Student: What surface of the target does the binder cover?

Tutor: A patch of helix, strand and loop, mixing hydrophobic and acidic side chains, on a Marinilabiliaceae 3-hydroxymyristoyl/3-hydroxydecanoyl-(acyl carrier protein) dehydratase. All structures and binding effects here come from computation, not measurement.

Student: Here is the target: MQWTIEELIPQRPPFVFVDKVMNFSEGSVTTSFEIKQDGTLVFDGFMQEAGLIENIAQSAAALEGCNAKSNNCKVKVGFIGSVKNLEISRSPKVGEILETQVNILTNAMGVNVAEGIVKSSDEIVAKCVLNIFLKED

And the starting nanobody, numbered sequentially: QVQLQESGGGLVQAGGSLRLSCAASGSTFNIFFMGWYRQAPGKLRELVAAIRSDGSTSYADSVKGRFTISRDNAKNTVYLQMNSLKAEDTAVYYCNAFQLGYWSLLYYWGQGTQVTVSS

The two are predicted to dock like this:
């Protein structure tokens, strides 16, 4: 991938929950993230629920960053209006690499409905749907 | 900013009960998740219980059936009812919340309240 995560999302260390973008299209992104012992929201060797949701949210931000870079446009500001259908099968541990896919299911009237699926070793560990309100400016 | 204030901790005999409260103040709109973590001396911090804005809850296995989390939305307050307390429940209990934001979550911690369970 030609862009670093710092070029794609506004968050900065220690509050970065995506290491890199693996691939993307206009409506989809796949990201990777390694859970480290000293990572934010890693307690007792396990990533907490908020860290998994943050990984999904920052992956959605990275998709917008990729779209903006590819189209030479300004990055749209996205407000997360809701988290729906949250399922967490387990808390992944230090050393696991999260592979997260975000798919835009619907984009209408300035609202993105984004499905996030977090996997580790091809096993789904978390998923949810984000409703994201985009500003056109 | 959101501030979280815990209360209700103290000394209790094994088999007894306590009710912890966590009041959120400040800019509290769009808090999605509130929960309780605990940390005993010499141990790592662990999740105890959580409640989400849709009412769904999560519990650590060690407290299922004994602890109940609930929420009073009018007061922006979360409660942890702790029944059948055991010595191993002794810990500092921390309130935690996260809030929906721009491309990210914002998350907050209280200062903690001590729970001590004596035999």
């Amino acid at each position: 991938m030609q862009w670093t995560i710092e070029e794609l999302i506004p968050q900065r260390p220690p509050f970065v929950f995506v290491d890199k973008v693996m691939n993307f299209s206009e409506g989809s992104v796949t990201t990777s993230f390694e859970i480290k012992q000293d990572g934010t929201l890693v307690f007792d060797g396990f990533m907490q629920e908020a860290g998994l949701i943050e990984n999904i949210a920052q992956s959605a931000a990275a998709l917008e960053g990729c779209n903006a870079k590819s189209n030479n446009c300004k990055v749209k500001v996205g407000f997360i209006g809701s988290v729906k259908n949250l399922e967490i099968s387990r808390s992944p541990k230090v050393g696991e690499i999260l592979e997260t896919q975000v798919n835009i299911l619907t984009n209408a009237m300035g609202v993105n409905v984004a499905e996030g699926i977090v996997k580790s070793s091809d096993e789904i560990v978390a998923k949810c749907v984000l409703n994201i309100f985009l500003k056109e400016d | 900013q959101v501030q979280l204030q815990e209360s209700g901790g103290g000394l209790v005999q094994a088999g007894g009960s306590l009710r912890l409260s966590c009041a959120a103040s400040g800019s509290t709109f769009n808090i999605f998740f509130m929960g309780w973590y605990r940390q005993a001396p010499g141990k790592l911090r662990e999740l105890v219980a959580a409640i989400r804005s849709d009412g769904s809850t999560s519990y650590a296995d060690s407290v299922k059936g004994r602890f109940t989390i609930s929420r009073d939305n009018a007061k922006n307050t979360v409660y942890l009812q702790m029944n059948s307390l055991k010595a191993e429940d002794t810990a500092v209990y921390y309130c935690n919340a996260f809030q929906l934001g721009y491309w990210s979550l914002l998350y907050y911690w209280g200062q903690g309240t001590q729970v001590t369970v004596s035999s």

Each round changes the parent, the best design so far. I need a binder at least as good. Does Y102R with L105M clear that bar?

Tutor: No, it is predicted to fall short. In CDR3, Arg102 keeps the target's Val77 but loses Phe79, while Met105 adds contact with Ala50. Losing aromatic packing may outweigh that gain.

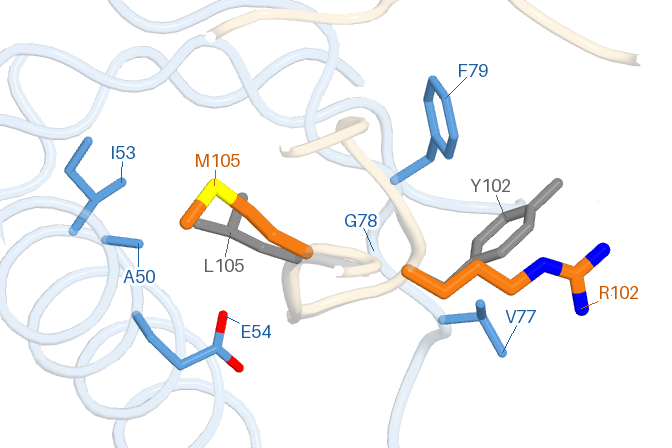
Y102R and L105M near target Ala50, Ile53, Val77 and Phe79, with old side chains gray, new ones orange and target residues blue. Here and below, any dashes link polar atoms that lie close in one sampled model; some don't hold up in repeat predictions, and the text doesn't count them.

Student: Judge N30A: does binding drop?

Tutor: No, predicted binding holds about steady. Asn30 in CDR1 only grazes the target's Phe79 and Ile80, and alanine makes no lasting contact, so the amide seems dispensable. The parent stays.

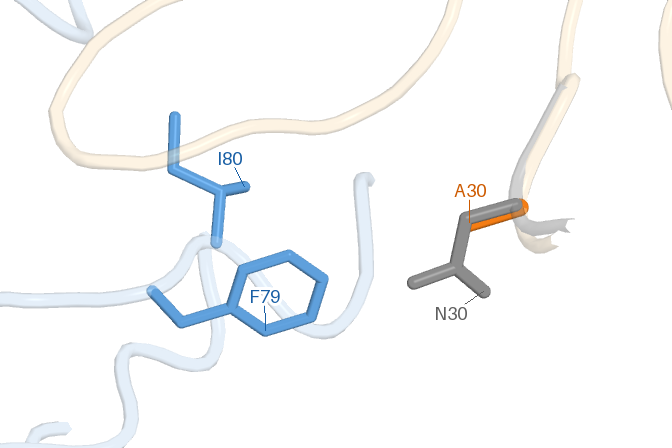
N30A beside target Phe79 and Ile80.

Student: What happens to binding with L100I and L105F?

Tutor: It likely falls sharply, and no reliable pose emerges. In the parent's CDR3, Leu100 rests on the target's Ile80 and Ser82, and Leu105 on Ile53. Both replacements are hydrophobic, so earlier branching or a bulky ring may be the problem.

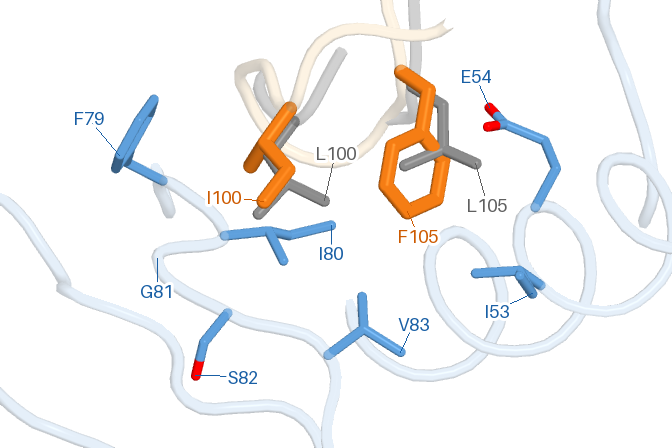
L100I and L105F near target Ile53, Glu54, Ile80 and Ser82.

Student: Does F33N with S104K measure up to the parent?

Tutor: No, it is predicted to fall far short, with no dependable placement. Phe33 in CDR1 lies against the target's Glu49, and Ser104 in CDR3 hydrogen-bonds to Glu54. Lysine might seem a good partner for glutamate, but may not fit where serine does. Either change could be responsible.

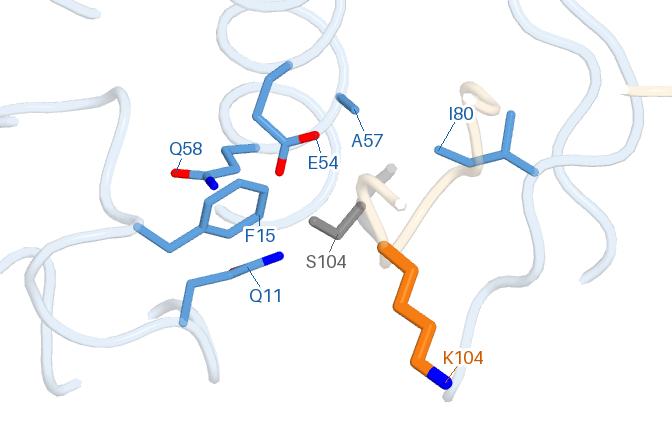
S104K laid onto the parent's pose, near target Gln11, Glu54 and Gln58.

Student: Does binding drop with F32L and F33I?

Tutor: No, it is predicted to climb, and both changes carry forward. In CDR1, Leu32 keeps the target's Val83 but gives up Ile53 and Leu86, while Ile33 still meets Glu49. Elsewhere, binder Phe98 gains target Leu41, and binder Leu44 leaves target Asp44. Smaller hydrophobic side chains may seat better, though the contacts don't establish why.

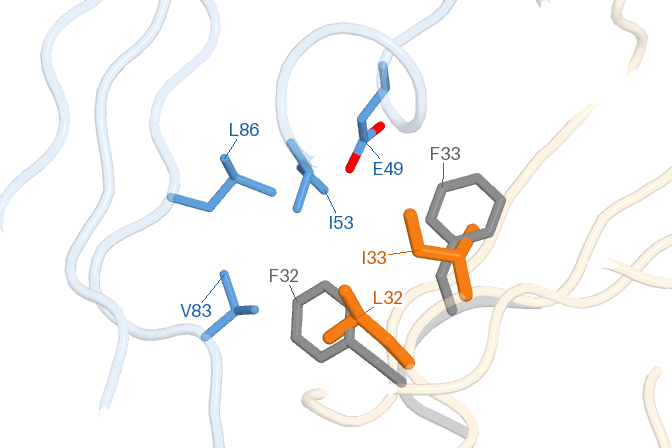
F32L and F33I near target Glu49, Ile53, Val83 and Leu86.

Student: What happens with R52N and W103L?

Tutor: Binding likely plunges, leaving the pose uncertain. Arg52 in CDR2 forms a salt bridge with the target's Glu49, which neutral asparagine cannot. Trp103 in CDR3 nestles among the target's Ala60, Ala61, Glu64, Val77, Gly78, Ile132 and Leu134, a pocket that leucine probably underfills.

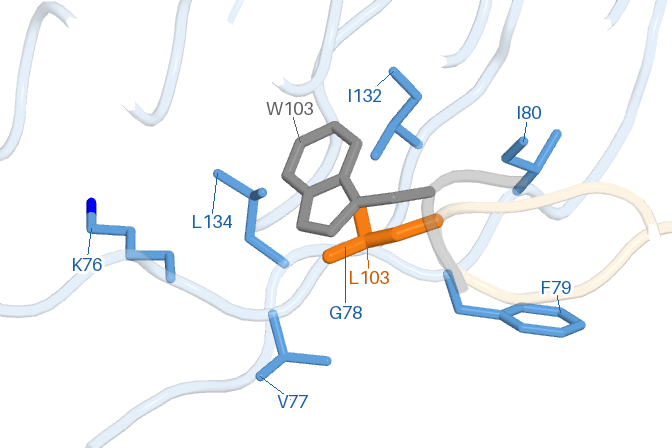
W103L laid onto the parent's pose, near target Val77, Gly78, Ile132 and Leu134.

Student: Is F29D with S104V at least as good as the parent?

Tutor: No, it is predicted to be far worse and finds no convincing pose. Valine lacks the hydroxyl that binder Ser104 offers the target's Glu54. Phe29 only brushes the target's Phe79, but may support its own CDR1 loop in a way charged aspartate cannot.

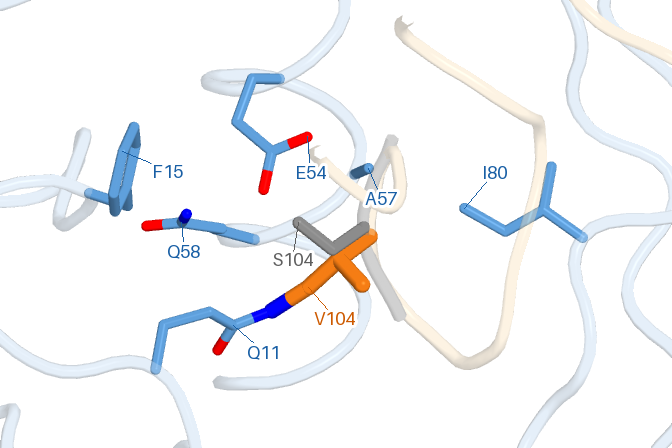
S104V near target Gln11, Glu54 and Ile80.

Student: Judge W103V with S104M: does binding drop?

Tutor: Yes, steeply in the prediction, with no trustworthy arrangement. Valine is much smaller than the binder's pocket-filling tryptophan, and methionine cannot replace serine's hydrogen bond to target Glu54. Both losses plausibly matter.

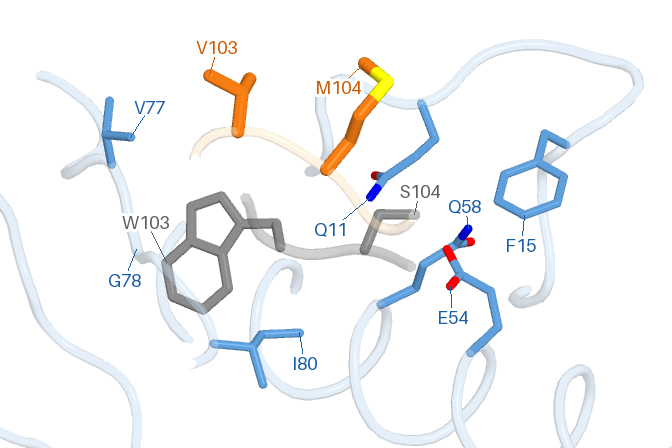
W103V and S104M laid onto the parent's pose, near target Glu54, Val77 and Gly78.

Student: What becomes of binding with F98L and Y107R?

Tutor: It likely goes far down. In CDR3, Leu98 keeps the target's Ala50 but loses Leu41, while Arg107 touches Phe15 and Leu41. Framework Tyr37 and Trp109 both lose the target's Phe43, and Tyr37 loses its hydrogen bond to Gln48. The two replaced rings may help hold that flank in place.

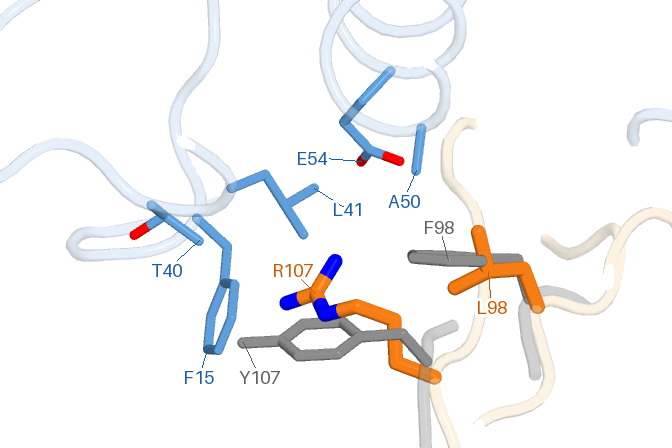
F98L and Y107R near target Phe15, Leu41 and Ala50.

Student: Does L100H with Y102N clear the parent's bar?

Tutor: No, it is predicted to miss badly, and its position is unresolved. Binder Leu100 and Tyr102 cover the target strand at Val77, Phe79, Ile80 and Ser82. More polar replacements probably suit this largely greasy stretch poorly.

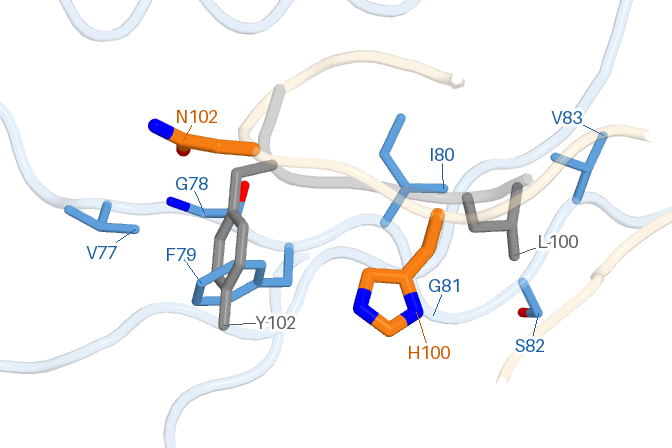
L100H and Y102N near target Val77, Phe79, Ile80 and Ser82.

Student: Does binding drop with Y102E and W103L?

Tutor: Yes, a large drop is predicted, without a credible pose. Glutamate puts charge where the binder's tyrosine covers target Val77 and Phe79, and leucine shrinks the pocket-filling side chain next door. Their effects cannot be separated.

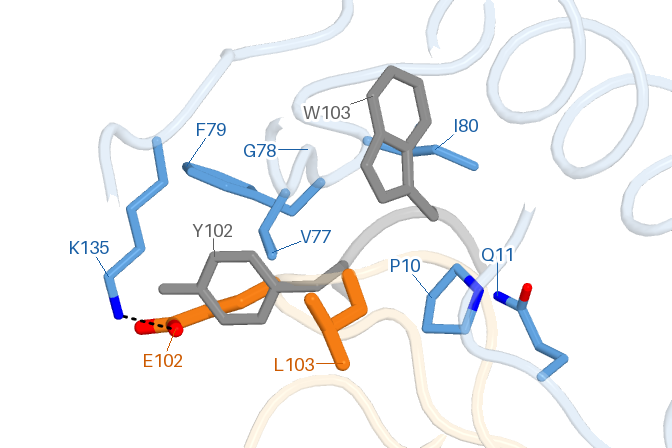
Y102E and W103L near target Val77, Gly78 and Phe79.

Student: What happens with F98H alone?

Tutor: Binding likely goes down. Binder His98 still touches the target's Leu41 and Ala50, and Ile33 and Arg52 even gain packing. These nonpolar partners presumably prefer phenylalanine to a polar ring: keeping a contact need not preserve its quality.

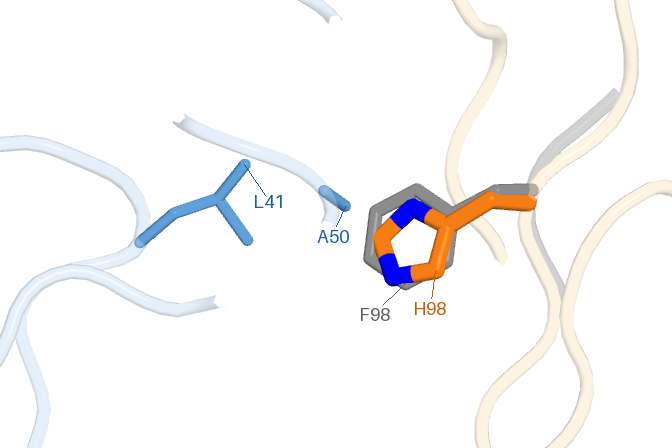
F98H beside target Leu41 and Ala50.

Student: Does G101L at least match the parent?

Tutor: No, it is predicted to fall far below, with no well-defined pose. Gly101 in CDR3 makes a backbone-to-backbone hydrogen bond with the target's Ile80. That close approach may need glycine's lack of a side chain, or its unusual backbone freedom.

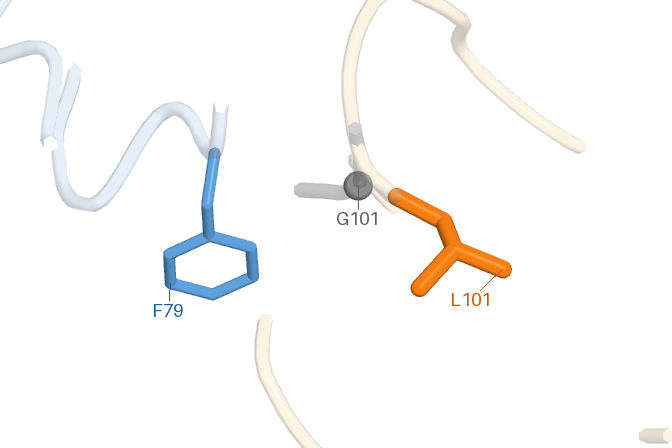
G101L beside target Phe79.

Student: Judge S56G: does binding drop?

Tutor: No, predicted binding climbs, making this the parent. Neither serine nor glycine at this CDR2 position holds a target contact. Binder Ile33 shifts from target Glu49 to Ala50, and framework Arg45 gains target Phe43. Glycine may ease the loop's turn, but the contacts offer no direct explanation.

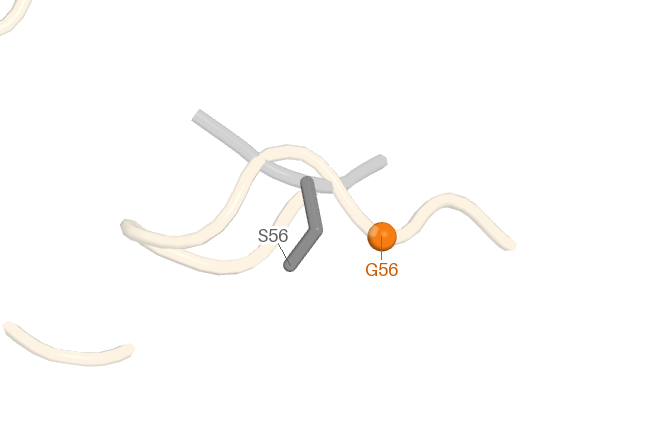
S56G, with no target residue close enough to draw.

Student: What happens with N30H?

Tutor: Binding likely stays put, so the parent is kept. Binder Asn30 skims the target's Phe79 and Gly81, and histidine skims only Gly81. As with alanine, this rim position seems to matter little.

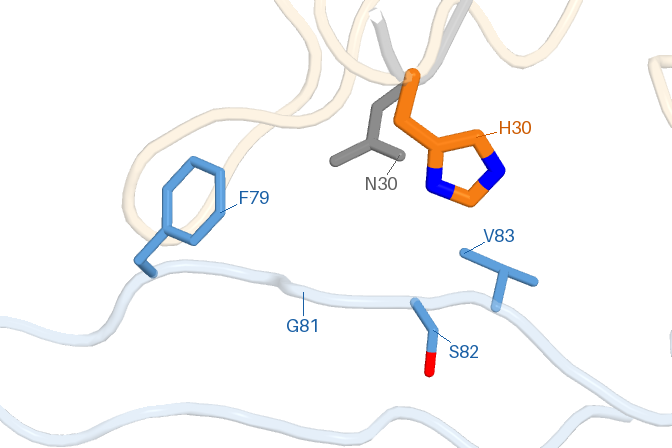
N30H near target Phe79 and Gly81.

Student: Does R52M with W103H clear the bar?

Tutor: No, it is predicted to fall far short, and cannot be placed reliably. Methionine lacks the charge for the binder's salt bridge to target Glu49. Histidine keeps a ring, but is probably too small and polar for tryptophan's pocket.

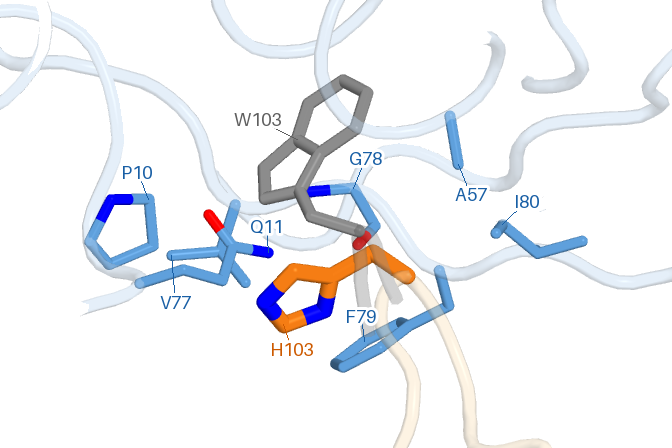
W103H near target Gln11, Val77 and Gly78.

Student: Does binding drop with S58N and L106I?

Tutor: No, it climbs in the prediction, and both changes are kept. In CDR2, Asn58 settles against the target's Glu49, which serine only grazes. CDR3 position 106 has no steady contact before or after, but neighbouring Tyr107 gains a hydrogen bond to target Glu54. Binder Ile33 regains Glu49, and Tyr37 adds packing on Gln48. Longer reach at 58 or a subtly reshaped CDR3 could explain the gain.

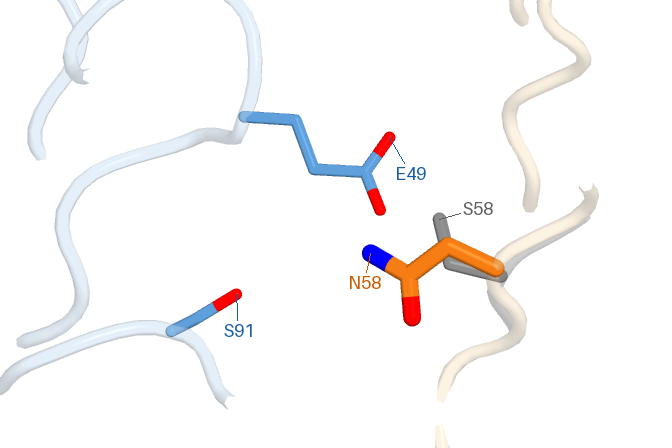
S58N near target Glu49 and Ser91.

Student: What happens with S104R and L105I?

Tutor: Binding likely falls a long way. Binder Arg104 loses serine's hydrogen bond and merely brushes the target's Gln11, Glu54 and Ile80. Ile105 keeps Ile53 and the backbone bond to Glu54 but loses Ala50, and binder Arg45, Asn58 and Tyr107 also lose packing. Arginine may be too large here, although isoleucine could share the blame.

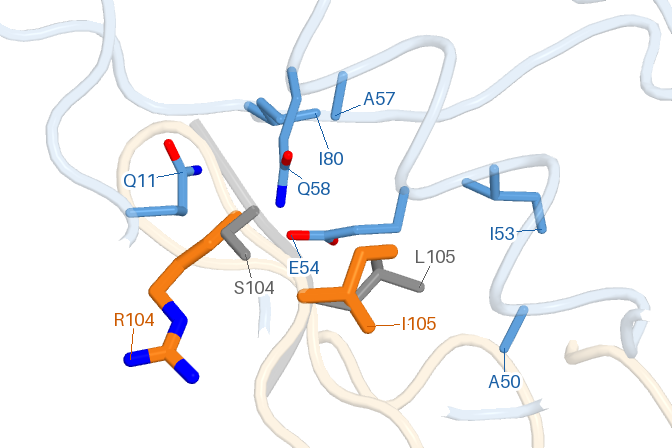
S104R and L105I near target Gln11, Ala50, Ile53 and Glu54.

Student: Which design comes out best overall?

Tutor: The one carrying F32L, F33I, S56G, S58N and L106I, predicted to bind far better than the start, with a confidently modelled interface: QVQLQESGGGLVQAGGSLRLSCAASGSTFNILIMGWYRQAPGKLRELVAAIRSDGGTNYADSVKGRFTISRDNAKNTVYLQMNSLKAEDTAVYYCNAFQLGYWSLIYYWGQGTQVTVSS

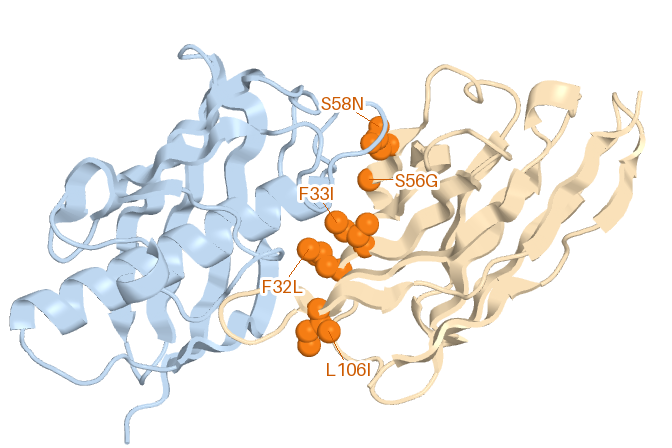
The whole final complex, with the target pale blue, the binder pale orange and side chains that differ from the start as orange spheres.

Student: So what does this target want from a binder?

Tutor: The predictions favor keeping the CDR3 core: hydrophobic Phe98 on the target's Leu41 and Ala50, then Leu100, Gly101 and aromatic Tyr102 along its strand. Large Trp103 fills the pocket, while small Ser104, the Leu105 backbone and Tyr107 hydrogen-bond to target Glu54. Around that core, they favor positive Arg52 against target Glu49 and framework aromatics Tyr37 and Trp109 on target Phe43.

The predicted gains lie at the edges: smaller hydrophobic side chains at binder positions 32 and 33 together, glycine at 56, and Asn58 paired with Ile106. Position 30 appears tolerant.

The predictions argue against histidine at 98 and leucine at 101, each tested alone. Shrinking Trp103, enlarging Ser104, neutralizing Arg52 and putting charged or small polar side chains at 102 also look unfavorable, though that evidence comes only from paired changes.